Tuning a minibinder against a DUF4325 protein

The target is a DUF4325 domain-containing protein from Burkholderiales. Its binding site spans helices and a strand, with the nonpolar Phe64, Phe73, Ile84 and Phe88 alongside the positively charged Lys68, Arg85 and Lys93 once the chain is numbered from its first residue.

Target sequence: MGLIRVLDHVERCYNATDGQIIHDVIEKHWHGGESVTLSFDGVDSVPSSFVNVALISFLDQYDFEEIKRKLRFVRTSSQINEMIRTRFSFEAKRKADEVH

The starting design is a 65-residue minibinder that meets the site mainly through its second helix.

Starting sequence: SEEEEEEERRIRREIPWLKVMIREAKRKLKRMLRSGGASEEEIEEIRRKLTSLIIEFMIDQMLQN

Structure prediction before any mutation:
């Protein structure tokens, strides 16, 4: 299990560019055969632009069940939990409906 | 913080409840398929509900530590 501290890689979770940096770090660990625990220690909130690029973008390449097996979140604020939940819930349901 | 503590309590309560709801949706779907009386629309509504519940369950597991 690989622990990634968000603030070790970006100064702030501010935008899509920050999100891309985190996305690439996660993907590198996954390609190395490691699951990821992503720590938001020191981060009070995140915008959807960050979450979409850092996390939601993986739904283009991976099943949600696979993402769930290889990704966990720790030290999240209530706002961060809600952002992650809202974005994954909407997008995973939308993709499931595409088959229908 | 108080908000973080409340969110953790909510997540802990939701996971067992989601398991129950998933089980009940699966039972309902099985009954509808066995009876042969349900329309395709009714079956798809339950399949969609089941998928939605499973997605929420997986999100909760990613946030639970």
């Amino acid at each position: 299990m690989g622990l990634i501290r968000v603030l070790d890689h970006v100064e702030r979770c501010y935008n899509a560019t920050d999100g891309q940096i985190i996305h690439d770090v996660i993907e590198k660990h996954w390609h190395g055969g490691e699951s990821v625990t992503l720590s938001f220690d020191g981060v009070d909130s995140v915008p959807s632009s960050f979450v979409n690029v850092a996390l939601i973008s993986f739904l283009d390449q991976y099943d949600f069940e696979e993402i769930k097996r290889k990704l966990r979140f720790v030290r999240t604020s209530s706002q961060i939990n809600e952002m992650i939940r809202t974005r994954f819930s909407f997008e995973a349901k939308r993709k499931a409906d595409e088959v229908h | 913080s108080e908000e973080e503590e409340e969110e953790e309590r909510r997540i802990r309560r939701e996971i067992p409840w989601l398991k129950v709801m998933i089980r009940e949706a699966k039972r309902k779907l099985k009954r509808m398929l066995r009876s042969g009386g349900a329309s395709e629309e009714e079956i798809e509504e339950i399949r969609r509900k089941l998928t939605s519940l499973i997605i929420e369950f997986m999100i909760d597991q990613m946030l639970q530590n």

Every structure and every effect on binding described here comes from computation, not experiment. Residues below belong to the binder unless marked as the target's.

Trial 1 puts aspartate in place of Ser52, tryptophan in place of Ile55 and glutamine in place of Glu56. All three original residues touch target Lys93; Ile55 also rests on target Phe64 and Ala92, while Glu56 forms salt bridges with target Arg85 and Lys93. The combination is predicted to weaken binding greatly. No reliable complex emerges, perhaps because it adds bulk and removes a well-placed charge.

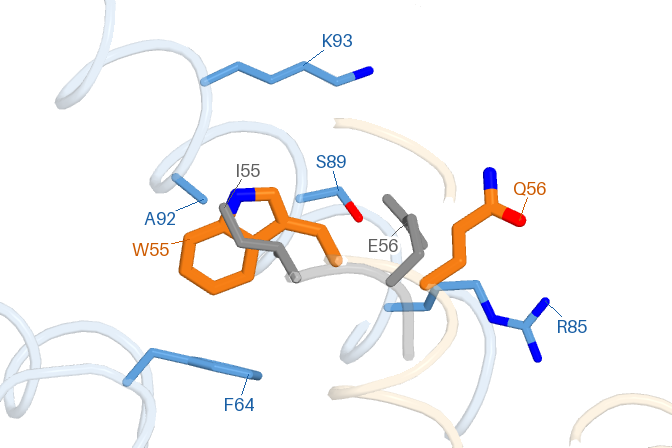
Tryptophan at 55 and glutamine at 56 near target Phe64, Arg85 and Lys93, with old side chains gray, new ones orange and target residues blue. Here and below, any dashes link polar atoms that lie close in one sampled model; the discussion ignores those that don't recur across predictions.

Trial 2 tries serine in place of Glu7, tryptophan in place of Gln61 and leucine in place of Met62. Glu7 grazes the target, Gln61 hydrogen-bonds to target Lys68, and Met62 nestles among the site's three phenylalanines. The variant ranks far lower. Its placement is uncertain; branched leucine or bulky tryptophan may fit poorly.

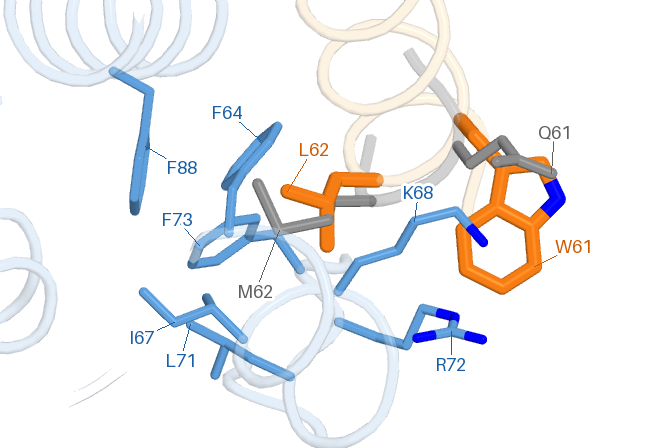
Leucine at 62 and tryptophan at 61 near target Phe64, Lys68 and Phe73.

Trial 3 has histidine in place of Glu44, methionine in place of Glu56 and threonine in place of Asn65. Glu44 has no lasting contact, Glu56 holds its salt bridges, and terminal Asn65 touches target Val74. Predicted binding diminishes sharply. No convincing pose is found, and lost charge at 56 is again a suspect.

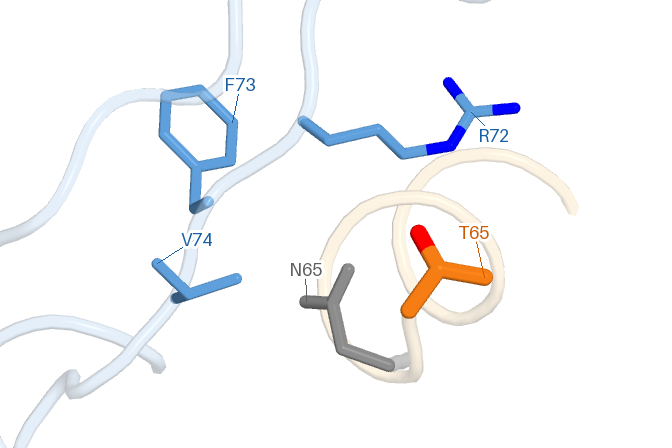
Threonine at 65 near target Phe73 and Val74.

Trial 4 reverses two charges, with glutamate in place of Arg48 and lysine in place of Glu56. Arg48 pairs with target Asp97, and Glu56 with target Arg85 and Lys93. This ranks far lower. The binder finds no dependable position, plausibly because both attractions become repulsions.

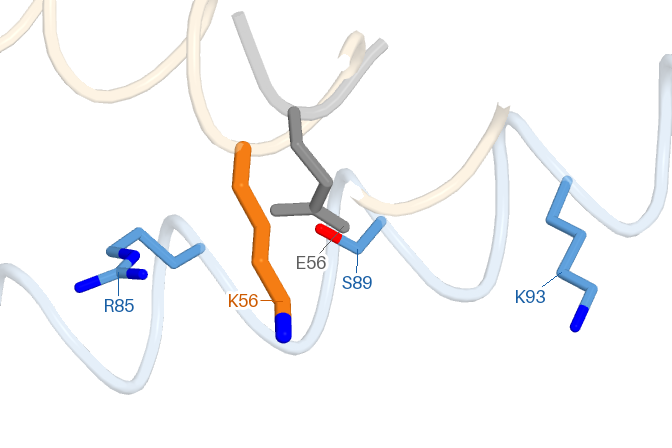
Lysine at 56 near target Arg85, Ser89 and Lys93.

Trial 5 puts asparagine in place of Arg10, which lies near the like-charged target Arg85, and tryptophan in place of Met62, among the target's phenylalanines. Predicted binding is about unchanged, so the starting design stays. Trp62 keeps the aromatic neighbors and hydrogen-bonds to the backbone of target Leu71, but Ile55 and Met58 leave target Phe64. Gains and losses may cancel.

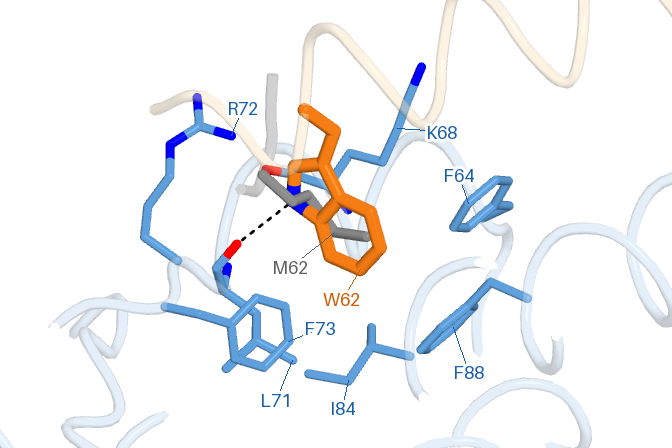
Tryptophan at 62 near target Phe64, Leu71, Phe73 and Phe88.

Trial 6 brings glutamine in place of Met21, glycine in place of Ser52 and aspartate in place of Glu56. Met21 is off the interface, while the other two engage target Lys93. The set is predicted to strengthen binding and becomes the running best. Gly52 only brushes target Lys93, but Asp56 keeps that salt bridge and a hydrogen bond to target Ser89. It gives up target Arg85, which Glu7 now reaches along with target Asn81. A shorter acid seems sufficient, though no single mutation can take the credit.

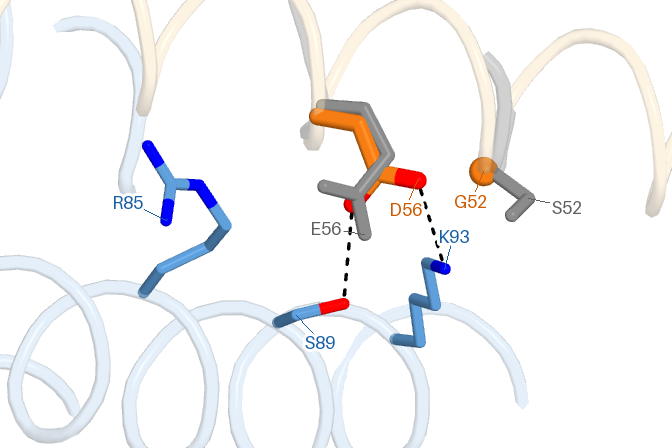
Aspartate at 56 and glycine at 52 near target Arg85, Ser89 and Lys93.

Trial 7 uses serine in place of Glu3, which skims target Ser78, and tyrosine in place of both Asp56 and Ile59. Asp56 pairs with target Lys93, and Ile59 sits against target Phe64 and Phe88. The design ranks far lower. The binder shifts, with Tyr56 hydrogen-bonding to target Glu82 and Tyr59 to target Asn81, suggesting that the rings cannot fit the original arrangement.

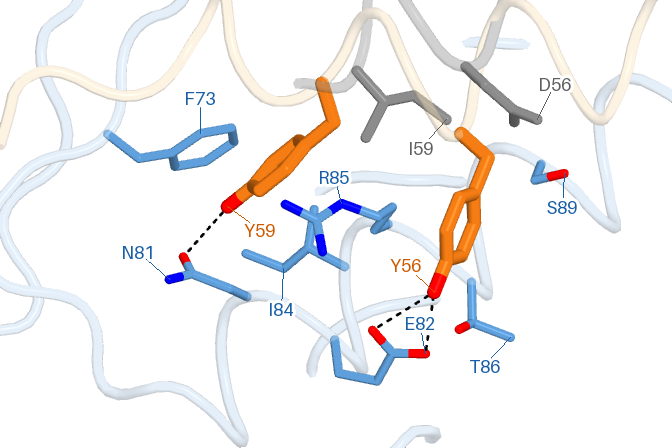
Tyrosines at 56 and 59 near target Asn81, Glu82 and Arg85.

Trial 8 puts alanine in place of Pro16, a first-helix residue off the interface, and glutamate in place of Asn65, beside target Val74. The pair is predicted to boost binding and is carried forward in the running best. Glu65 hardly reaches target Val74, and Glu7 loses its bridge to target Arg85, so contacts do not explain the gain. Alanine may steady the helix, or glutamate may suit the positive site.

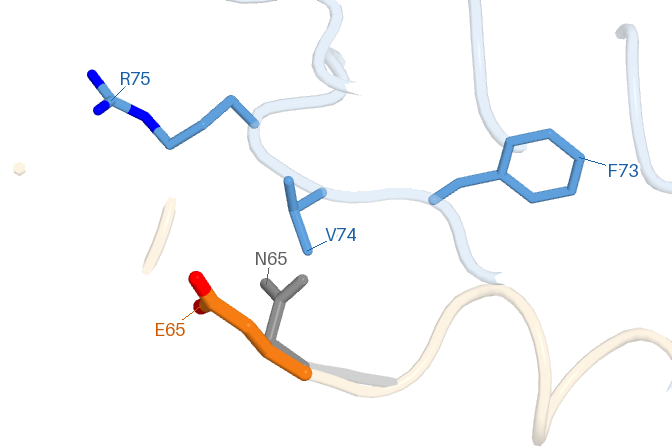
Glutamate at 65 near target Val74 and Arg75.

Trial 9 tests arginine in place of Glu4, now paired with target Arg75, and valine in place of Ile22, which lacks a steady partner. The ranking hardly moves, and neither is kept. Arg4 hydrogen-bonds to target Thr76, possibly offsetting the lost salt bridge.

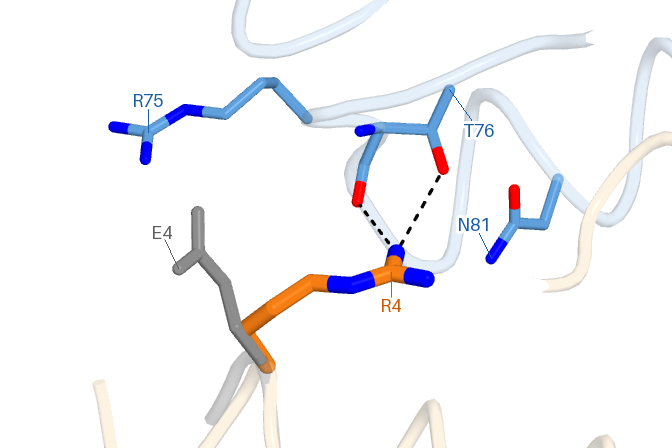
Arginine at 4 near target Arg75 and Thr76.

Trial 10 has tryptophan in place of Glu14, which makes no regular contact, and leucine in place of Ile55, which touches target Phe64, Ala92 and Lys93. Binding is predicted to weaken greatly. Trp14 grazes target Arg85, and Leu55 loses target Phe64. Side-chain shape at 55 may matter, although the tryptophan could share the blame.

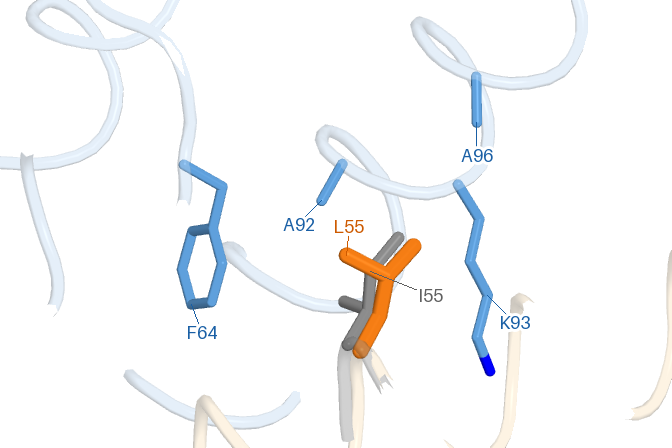
Leucine at 55 near target Phe64, Ala92 and Lys93.

Trial 11 combines arginine in place of Glu4, the partner of target Arg75, with aspartate in place of Glu7, which touches target Ser78 and Asn81. It ranks about level, leaving the running best in place. Arg4 and Asp7 hydrogen-bond to the target backbone at Thr76 and Ser78 respectively, so this polar edge seems adaptable.

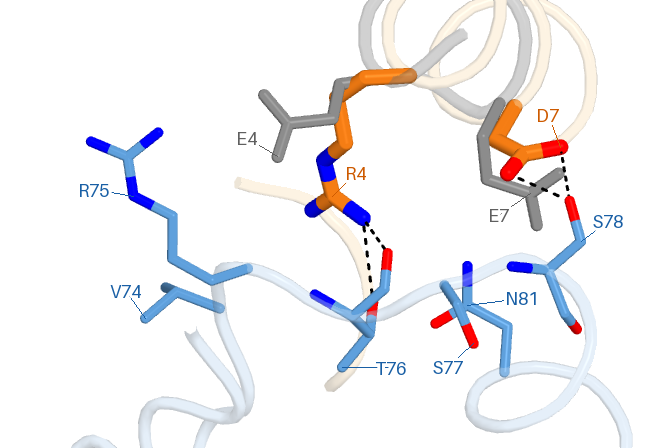
Arginine at 4 and aspartate at 7 near target Arg75, Thr76 and Ser78.

Trial 12 puts glutamine in place of Glu14, proline in place of Val20 and valine in place of Gln64. None of the originals touches the target consistently. The variant ranks lower. Gln14 brushes target Arg85, Ile55 loses target Phe64, and Met62 trades target Leu71 for target Phe88, suggesting an indirect effect on packing.

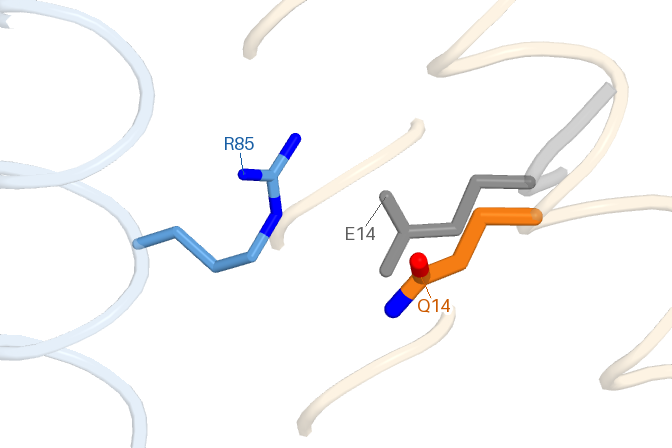
Glutamine at 14 near target Arg85.

Trial 13 introduces valine in place of Ile59, tyrosine in place of Met62 and threonine in place of Leu63. The first two originals cover target Phe64, and Leu63 lies against target Phe73, Asn81 and Ile84. Predicted binding weakens severely. No trustworthy complex forms, perhaps because smaller residues at 59 and 63 leave the nonpolar surface poorly covered.

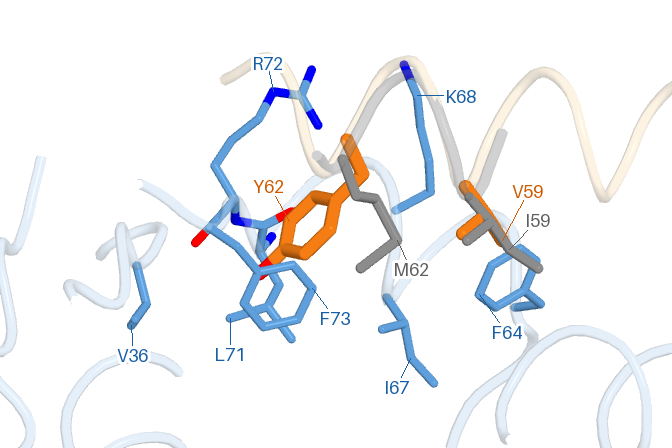
Tyrosine at 62 and valine at 59, overlaid on the earlier pose, with target Phe64, Lys68 and Phe73.

Trial 14 repeats arginine in place of Glu4 and aspartate in place of Glu7, the partners of target Arg75 and Asn81, adding lysine in place of the noncontacting Glu24. Predicted binding stays much the same, and nothing is kept. The backbone hydrogen bonds of trial 11 return, perhaps compensating for Arg4 lying near positive target Arg75.

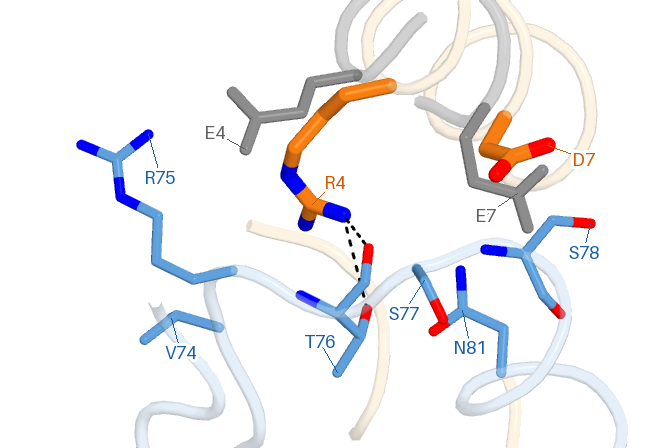
Aspartate at 7 and arginine at 4 near target Arg75, Ser78 and Asn81.

Trial 15 joins arginine in place of Glu4, beside target Arg75, with proline in place of Val20, off the interface. The result is roughly a tie, and the running best stands. Arg4 leans on target Arg75 despite their like charges. Proline often disrupts helices but appears tolerated in this combination.

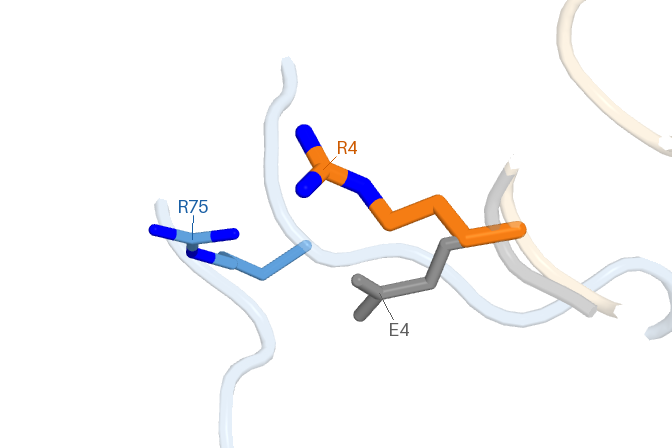
Arginine at 4 beside target Arg75.

Trial 16 takes aspartate in place of Glu7, proline in place of Val20 and alanine in place of Asp60. Glu7 hydrogen-bonds to target Asn81, and Asp60 forms a salt bridge with target Arg85. The set is predicted to diminish binding greatly. Asp7 still reaches target Asn81, but Ala60 has no partner and Met62 loses its backbone hydrogen bond to target Phe73. Since the other two mutations are tolerated in some combinations, losing Asp60 is the likeliest cause.

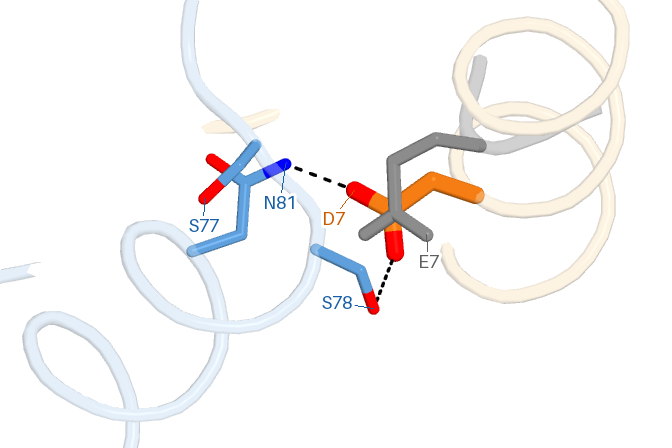
Aspartate at 7 near target Ser78 and Asn81.

Trial 17 puts aspartate in place of Ile59 and glutamate in place of Met62, both seated on target phenylalanines. It ranks far lower. No clear binding mode remains, probably because burying charges against nonpolar rings is costly.

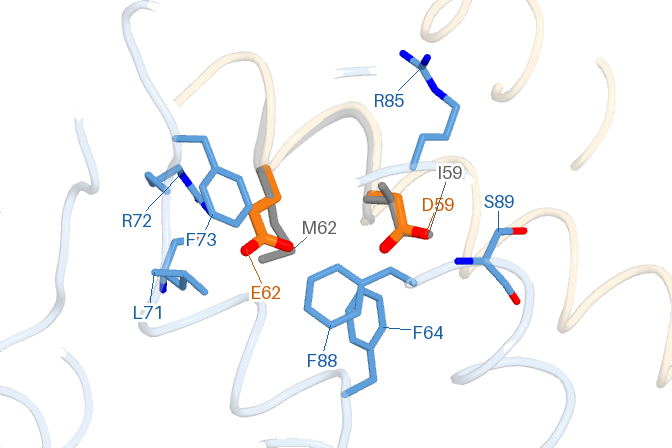
Aspartate at 59 and glutamate at 62, overlaid on the earlier pose, with target Phe64, Phe73 and Phe88.

Trial 18 tries threonine in place of Asp56, the partner of target Ser89 and Lys93, and leucine in place of Ile59, against target Phe64 and Phe88. A large loss of binding is predicted. The pose becomes uncertain, which could reflect the missing charge, the altered branching or both.

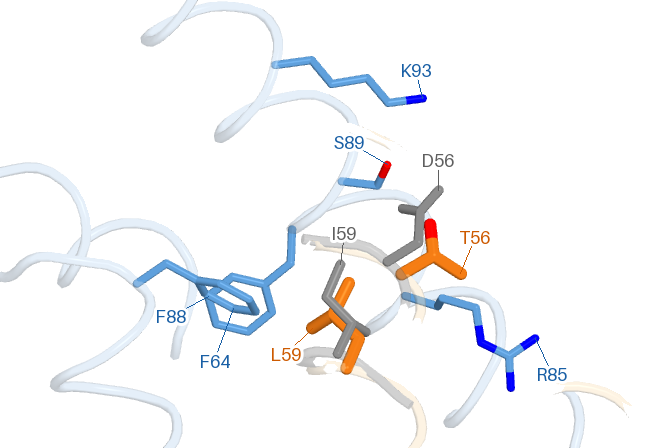
Threonine at 56 and leucine at 59 near target Phe64, Phe88 and Lys93.

Trial 19 has threonine in place of Glu7 and glutamate in place of Leu63. Both originals touch target Asn81, and Leu63 also covers target Phe73 and Ile84. The variant ranks far lower. It cannot be placed reliably, plausibly because a charge now faces nonpolar surface.

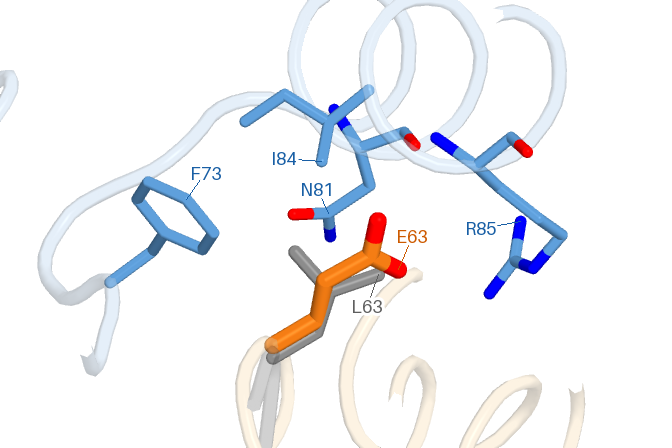
Glutamate at 63, overlaid on the earlier pose, with target Phe73, Asn81 and Ile84.

The overall best is the design from trial 8, which ranks far higher than the start and carries Ala16, Gln21, Gly52, Asp56 and Glu65.

Final sequence: SEEEEEEERRIRREIAWLKVQIREAKRKLKRMLRSGGASEEEIEEIRRKLTGLIIDFMIDQMLQE

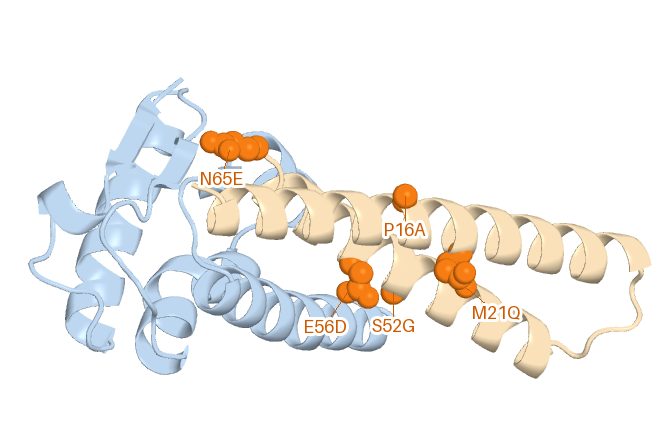
The whole final complex, with the target pale blue, the binder pale orange and side chains that differ from the start as orange spheres.

The predictions favor a helix that lays Ile55, Met58, Ile59, Met62 and Leu63 across the target's phenylalanine-rich surface, flanked by acids: Asp56 for target Ser89 and Lys93, and Asp60 for target Arg85. Isoleucine appears preferred at 55 and 59, whereas 62 can accommodate tryptophan, and the polar positions 4 and 7 allow some variation. Because every trial combines mutations, these preferences are inferences. The predictions argue against removing the negative charge at 56 or 60, reshaping 55 or 59, and putting charged or polar side chains at 59 or 63, or an acid at 62.